# Mutational analysis of an antibody Fv against an S4 domain protein

An aspartate on a helix, close to a patch of hydrophobic side chains, marks the site on the target, an RNA-binding S4 domain-containing protein from Actinomycetes. The binder is an antibody Fv, numbered sequentially along each chain. All structures and binding effects are computed, not measured.

Target: MAHPGTEPVDVPIRDTAIRLGQFLKLSGLIDSGADAKAVIANGLVTVNGEVENRRGRQLQPADVVMFAGRGARVAAG

Starting Fv: VH: EVQLEESGPELVKPGASVKISCKASGYDFPDEAMNWLRQKPGQGLEWIGWVFPKYDYYNEKFKDKATLTADTSSSIVYMHLSSLTSDDNAVYFCTRTEEEPTFAYWGEGTLLTVSS VL: DILMTQTPLSLPVSLGDQASISCRSSQSLLHSNGKAYLEWYLQKPGQSPTLLIYKLSNRLSGVPDRFSGSGSGTDFTLKISRVEAEDLGVYYCFQIDDSLYTFGAGTKLEVK

A model of the two together, with the target as the first chain:
Amino acid sequence: MAHPGTEPVDVPIRDTAIRLGQFLKLSGLIDSGADAKAVIANGLVTVNGEVENRRGRQLQPADVVMFAGRGARVAAG
Amino acid sequence: EVQLEESGPELVKPGASVKISCKASGYDFPDEAMNWLRQKPGQGLEWIGWVFPKYDYYNEKFKDKATLTADTSSSIVYMHLSSLTSDDNAVYFCTRTEEEPTFAYWGEGTLLTVSS
Amino acid sequence: DILMTQTPLSLPVSLGDQASISCRSSQSLLHSNGKAYLEWYLQKPGQSPTLLIYKLSNRLSGVPDRFSGSGSGTDFTLKISRVEAEDLGVYYCFQIDDSLYTFGAGTKLEVK
Repeated sequence: MAHPGTEPVDVPIRDTAIRLGQFLKLSGLIDSGADAKAVIANGLVTVNGEVENRRGRQLQPADVVMFAGRGARVAAG
Repeated sequence: EVQLEESGPELVKPGASVKISCKASGYDFPDEAMNWLRQKPGQGLEWIGWVFPKYDYYNEKFKDKATLTADTSSSIVYMHLSSLTSDDNAVYFCTRTEEEPTFAYWGEGTLLTVSS
Repeated sequence: DILMTQTPLSLPVSLGDQASISCRSSQSLLHSNGKAYLEWYLQKPGQSPTLLIYKLSNRLSGVPDRFSGSGSGTDFTLKISRVEAEDLGVYYCFQIDDSLYTFGAGTKLEVK
């Protein structure tokens, strides 16, 4: 069922914020950090339900990133 | 200049499978995400899914119907459609995802006819 | 899923008329940056769709200024100030704001 399997996984970060490109790799949403620029540029990544085109977008705790039907939530470390 | 060349029309029998291709040209690199859409006769556009060399994402409606793959060395994306019925009669378009605008480049469409 | 409802489904016009096509989304498309990620496409008979308008109101290079897009978070309008024969075809609104790609059912612009 889409609802039980669509909840984002909490991913703790070390600092008070993290850049989107770094978070995609840290969260495992992408396999390689080298993919971040491309998936973001193609409009395939959302932050809090909105398409984000900036790899350097600063994320803070509670922000939710979605890619390819999978999600990760930034959590305080 | 970007061009998307789709394979030719297909006439198949019910229950068969088909593999449709979309070759990208006009860049030194393959597209990172290629989308497929369907348009049934006299109807609107439905998004099927996208493939980016090692990632994919599908409209839930098509998860059991379509499989998308990419060959980056040849710049060709393939769509495999299985268990075909007359409900699959449509023109199938490939189109490239762009940062903005979203779908600026389109293939000419591949007509699929499923008949006995 | 976000549903996109277009009206009217068919719009007969005389050449030179103004045309107005509406699109309504089931959820707000307004991004936190104040922009709505709504696009308009034209599909002429026997052709692939072509992009006209992106991010609500931006015309793609080469699109005549008689085309204009406007709207709010859920209600969107494409206007053609003076319809020409080359404008005939089916117009689709389209959204990508939720990582799901959804088109409206289309509005056929045709000569009455």

At the start, this aspartate, target D35, forms a salt bridge with VH K54. Aromatic residues of CDR-H2 cover the adjoining surface, and CDR-L1 meets target E50. Each design is compared with the parent sequence, the best one up to that point.

## 1. VL H31I/S32R

In CDR-L1, VL H31 rests against target E50, and VL S32 hydrogen-bonds to it. The design comes out level in the prediction and is not kept. Neither new residue holds E50, but VL Y37 now lies against target E50 and V51, which may compensate.

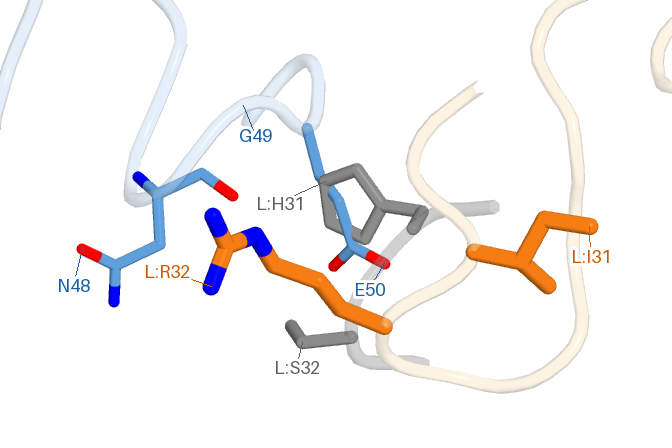
VL H31I/S32R near target N48, G49 and E50, with the old binder overlaid on the new pose (old side chains gray, new ones orange, target residues blue). These views use one predicted model apiece and draw its polar contacts as dashes; the text counts only contacts that most of the models share.

## 2. VH Y55G

VH Y55 in CDR-H2 contacts target I30, D35 and F67, and hydrogen-bonds to D35 and the target D31 backbone. Glycine comes out far behind in the prediction. No reliable pose emerges, probably because both the ring and its hydroxyl are gone.

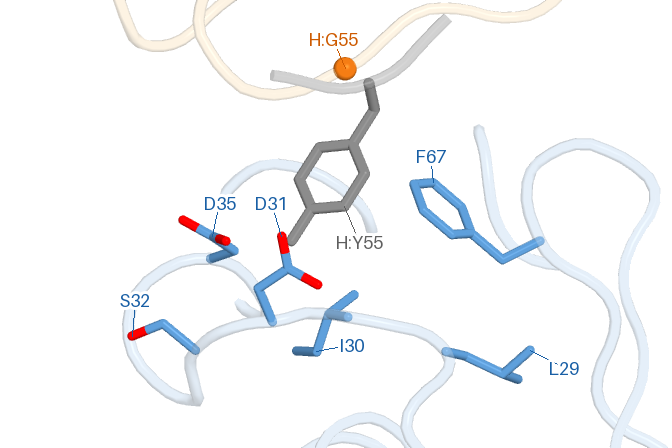
VH Y55G overlaid on the parent pose, near target I30, D31, D35 and F67.

## 3. VL I96V

VL I96 in CDR-L3 has no consistent contact with the target. The prediction puts valine about even with the parent sequence, which stays. The smaller side chain only grazes target V51, suggesting a peripheral position.

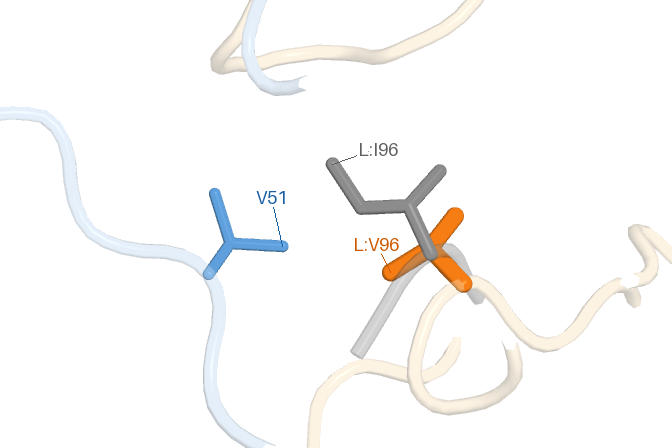
VL I96V beside target V51.

## 4. VH Y55D

Aspartate replaces the tyrosine that spans target I30, D31, D35 and F67. In the prediction, this design falls far behind. Its pose is uncertain, but a short carboxylate would be expected to cover the hydrophobic patch poorly and to repel target D35.

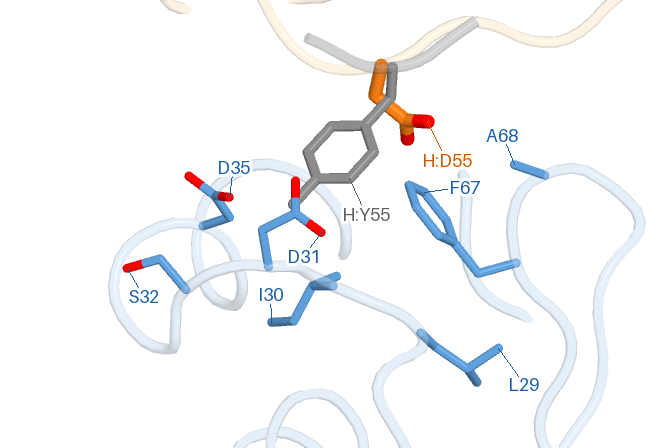
VH Y55D overlaid on the parent pose, near target I30, D31, D35 and F67.

## 5. VH F52G/Y55R

VH F52 lies on helix residues A38 and V39 of the target, while VH Y55 covers the patch beside target D35. The pair comes out far behind in the prediction and cannot be placed reliably. Losing both rings probably strips away too much packing, though the separate effects are unknown.

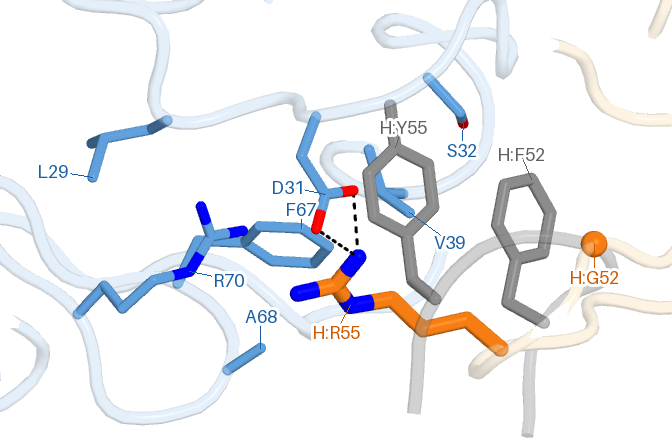
VH F52G/Y55R with target D31, V39, F67 and R70.

## 6. VH D56E and VL D98A

Both aspartates sit at the rim, VH D56 near target A68 and VL D98 near target T46 and G49. The predicted result is essentially a tie, and the parent sequence stands. The replacements remain just as marginal, so neither position appears to contribute much here.

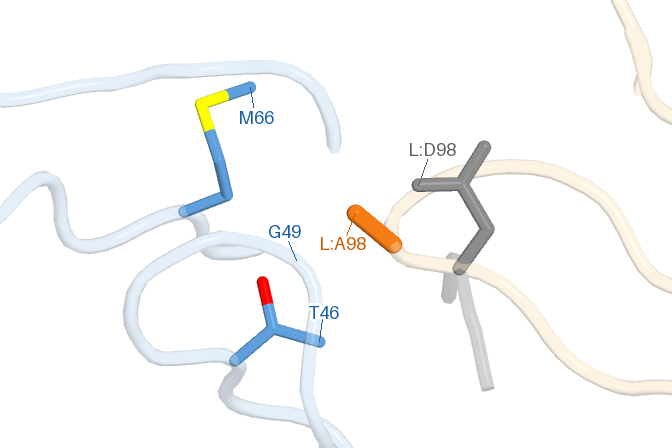
VL D98A near target T46, G49 and M66.

## 7. VH T97N

VH T97 in CDR-H3 only brushes target N42 and L44. Asparagine comes out far ahead in the prediction and enters the parent sequence.

Its amide hydrogen-bonds to the target N42 backbone. VH E99 leaves target N53 for a backbone hydrogen bond with N42, VH P101 settles on target G43, and VL H31 reaches target V51. The longer polar side chain probably anchors CDR-H3 at the end of the target helix.

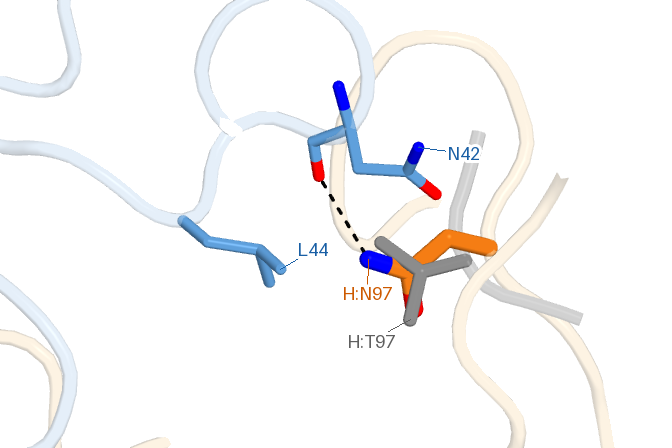
VH T97N with target N42 and L44.

## 8. VH F52Y/E99Q

VH F52 contacts target A38 and V39, and the VH E99 backbone bonds to that of target N42 and G43. This design lands far behind in the prediction. Tyrosine keeps the helix contacts, but VH Q99 shifts to target N53. The bond from VH Y55 to target D35 disappears, as does the recently gained packing of VH P101 and VL H31. Either mutation could be unsettling the arrangement.

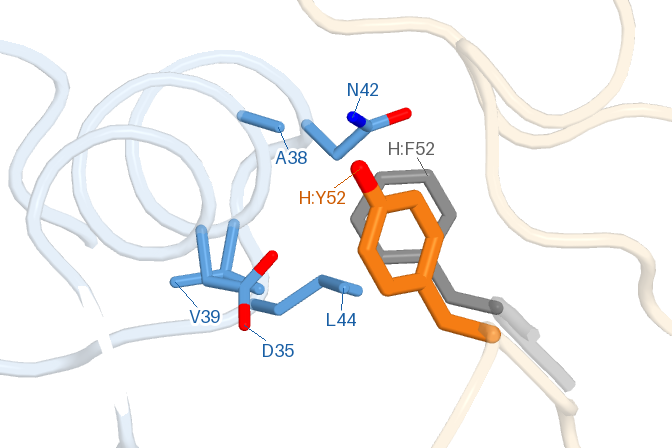
VH F52Y among target D35, A38, V39 and N42.

## 9. VH F52L and VL D98T

The VH F52 ring covers target A38 and V39, while VL D98 now shares a backbone hydrogen bond with target G49. The prediction places this design ahead, and both mutations carry forward.

VH L52 only skims target V39, N42 and L44, and VL T98 makes no lasting contact. Packing by VH A33 and VL I96 is lost, along with the bond from VH E99 to target N42. The contacts do not explain the gain.

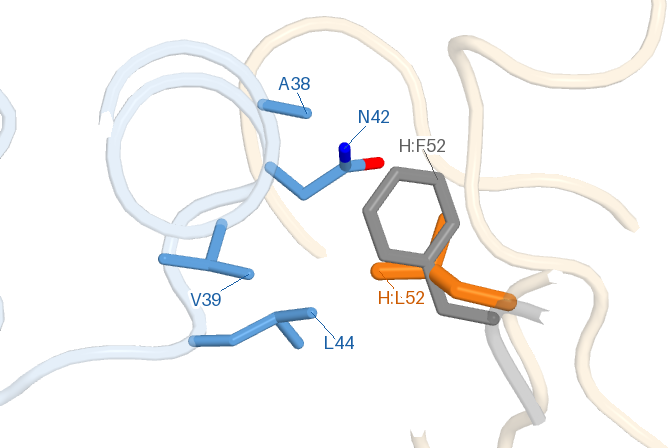
VH F52L with target A38, V39, N42 and L44.

## 10. VH Y57N and VL H31V

VH Y57 lies across target A68 and G69, and VL H31 against target E50. Together the mutations come out far behind in the prediction. VH N57 retains only A68, VL V31 scarcely reaches the target, and VL S32 loses its hydrogen bonds to E50. New packing by VL L30 and Y37 apparently cannot offset losses on both chains.

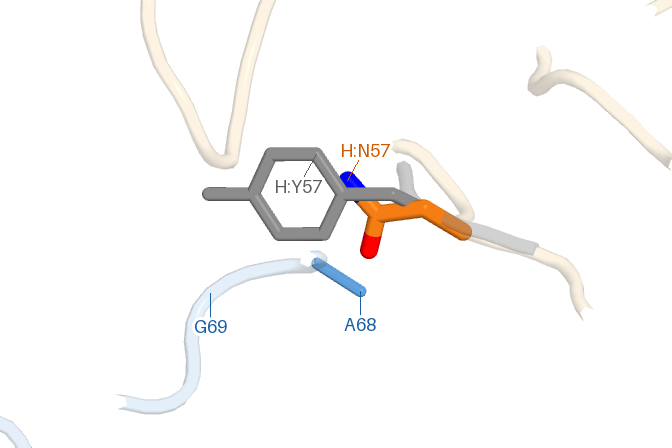
VH Y57N beside target A68 and G69.

## 11. VH A33I and VL Y101N

The backbone of VH A33 in CDR-H1 hydrogen-bonds to target N42, while VL Y101 lightly touches target G43 and L44. The design trails far behind in the prediction. Isoleucine keeps the backbone bond and adds packing on N42 and L44, but VH N97 loses its bond to N42, and VL N101 has no stable contact. Crowding around N42 is a plausible cause, although the missing tyrosine may also matter.

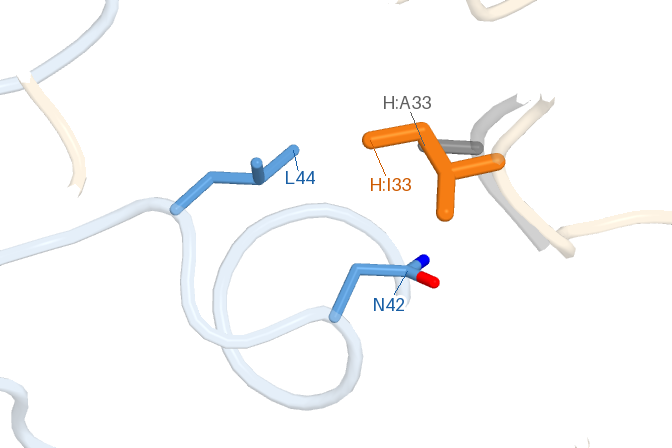
VH A33I with target N42 and L44.

## 12. VH Y57E/N97V

VH Y57 covers target A68 and G69, and VH N97 bonds to the target N42 backbone. Replacing both leaves the design far behind in the prediction. Glutamate keeps only the A68 contact, and valine, whose side chain cannot hydrogen-bond, hardly meets N42. Both losses may contribute.

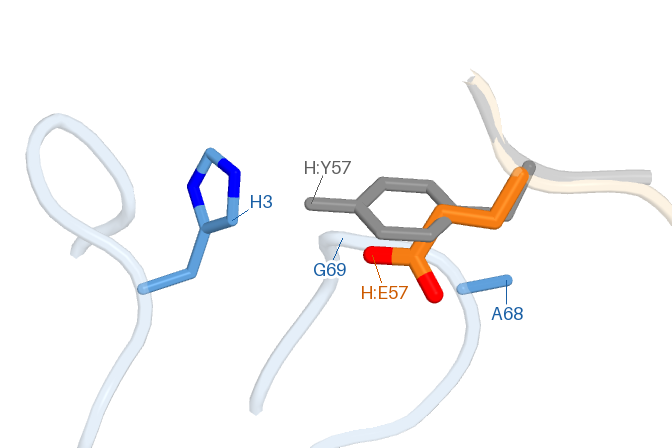
VH Y57E near target H3, A68 and G69.

## 13. VH W50I/Y55W

VH W50 sits on target L44, F67 and A68, while VH Y55 combines nearby packing with bonds to target D31 and D35. In the prediction, the pair comes out far behind.

The pose shifts, leaving VH I50 on target N42 and L44 and VH W55 on F67 alone. CDR-H3 gains hydrogen bonds to target A41 and N53, but the VH K54 salt bridge and the CDR-H1 bonds to N42 break. The patch seems to need particular shapes as well as hydrophobicity.

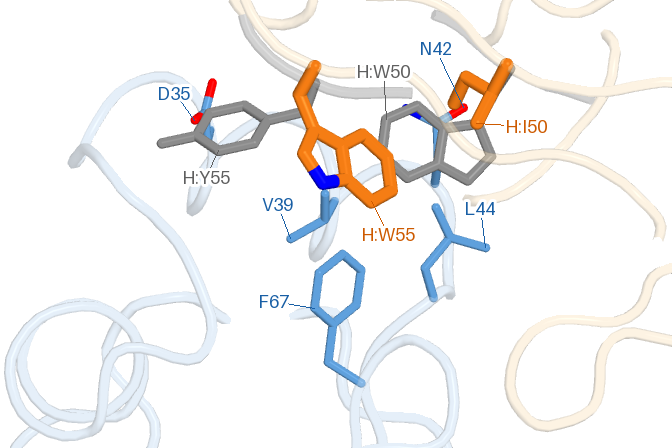
VH W50I/Y55W near target D35, N42, L44 and F67, with the old binder overlaid on the new pose.

## 14. VL L30E/S32T

VL L30 makes only glancing contact with target E50, to which VL S32 hydrogen-bonds. The design comes out level in the prediction, leaving the parent sequence unchanged. VL E30 stays peripheral, while threonine adds packing and keeps the bonds, presumably because it preserves the hydroxyl.

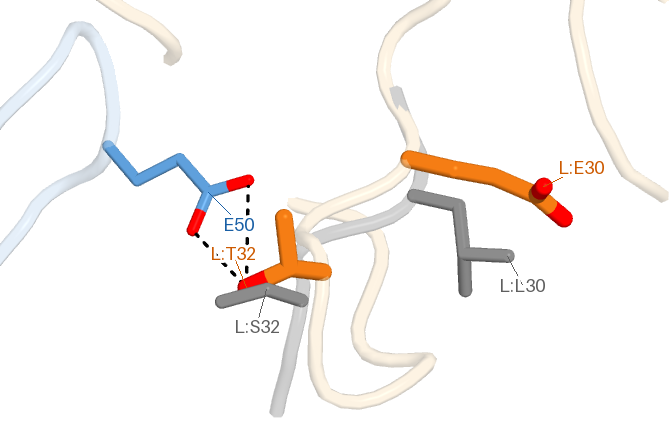
VL L30E/S32T beside target E50.

## 15. VH E100G and VL D97Y

VH E100 sits loosely by target A41, N42, G43 and N53, and VL D97 by target G49 and V51. This design comes out ahead in the prediction and becomes the parent sequence.

VL Y97 lies against target E50, hydrogen-bonds to it and pairs backbones with target V51. VH G100 has no persistent contact, but VH N97 gains packing on target N42, and VL S99 on target L44. Tyrosine plausibly suits the acidic E50 better than aspartate does, though glycine may also help CDR-H3 settle.

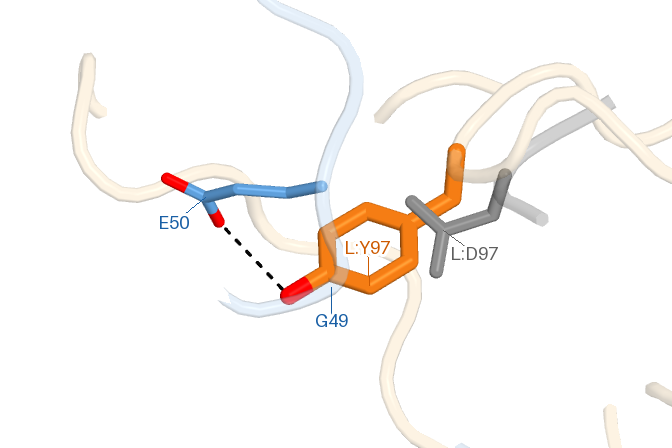
VL D97Y with target G49 and E50.

## 16. VL H31T

VL H31 contacts target E50 and now also hydrogen-bonds to the target V51 backbone. Threonine comes out behind in the prediction and is dropped. It still touches E50, but the V51 bond is lost, as are the bond from VL Y97 to E50 and the packing of VL S99 on target L44. Histidine may matter mainly within this network, which is absent when design 1 replaces it without cost.

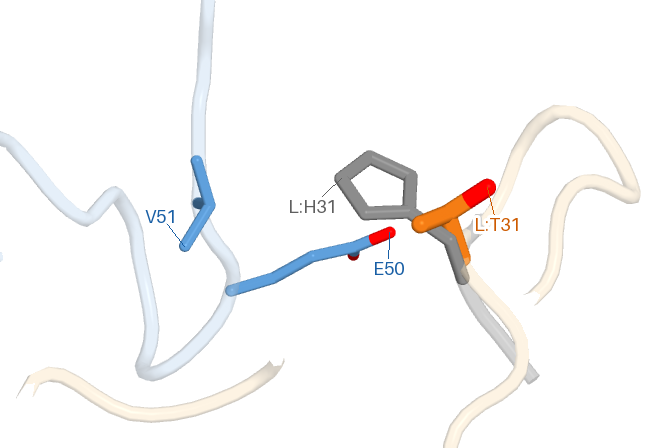
VL H31T with target E50 and V51.

## The best design and the target's preferences

Design 15 is the best overall, far ahead of the start in the prediction and with a confidently modelled interface. It carries VH F52L/T97N/E100G and VL D97Y/D98T.

Final Fv: VH: EVQLEESGPELVKPGASVKISCKASGYDFPDEAMNWLRQKPGQGLEWIGWVLPKYDYYNEKFKDKATLTADTSSSIVYMHLSSLTSDDNAVYFCTRNEEGPTFAYWGEGTLLTVSS VL: DILMTQTPLSLPVSLGDQASISCRSSQSLLHSNGKAYLEWYLQKPGQSPTLLIYKLSNRLSGVPDRFSGSGSGTDFTLKISRVEAEDLGVYYCFQIYTSLYTFGAGTKLEVK

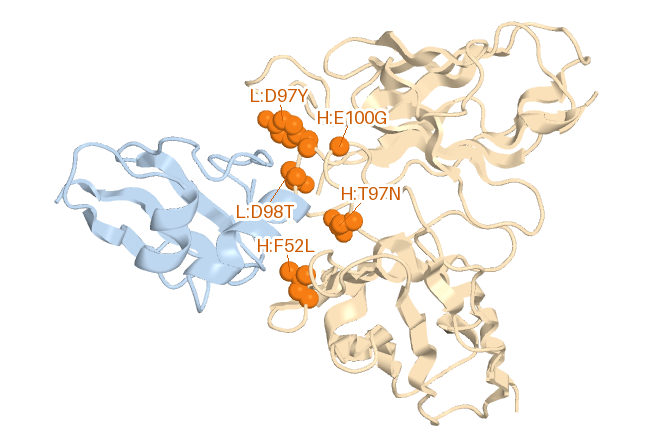
The final complex, with the target pale blue, the binder pale orange and the side chains that differ from the start as orange spheres.

The predictions favor aromatic CDR-H2 residues over the target surface around L44, F67 and A68: tryptophan at VH 50 and tyrosines at VH 55 and 57, with VH K54 opposite target D35. The evidence is most direct for VH Y55, which supplies both packing and hydrogen bonds. VH 52 can do without a ring, as leucine serves there.

At target N42, they favor asparagine at VH 97, the only gain traced to a single mutation, alongside backbone bonds from VH D31 and A33. At target E50 and V51, they favor hydrogen-bonding side chains: histidine at VL 31, serine or threonine at VL 32, and tyrosine at VL 97, tested only together with VH G100.

The predictions disfavor glycine or aspartate at VH 55 and threonine at VL 31. Paired mutations also caution against removing the rings at VH 50 and 57, adding bulk at VH 33, or giving up the hydrogen bond between VH N97 and target N42.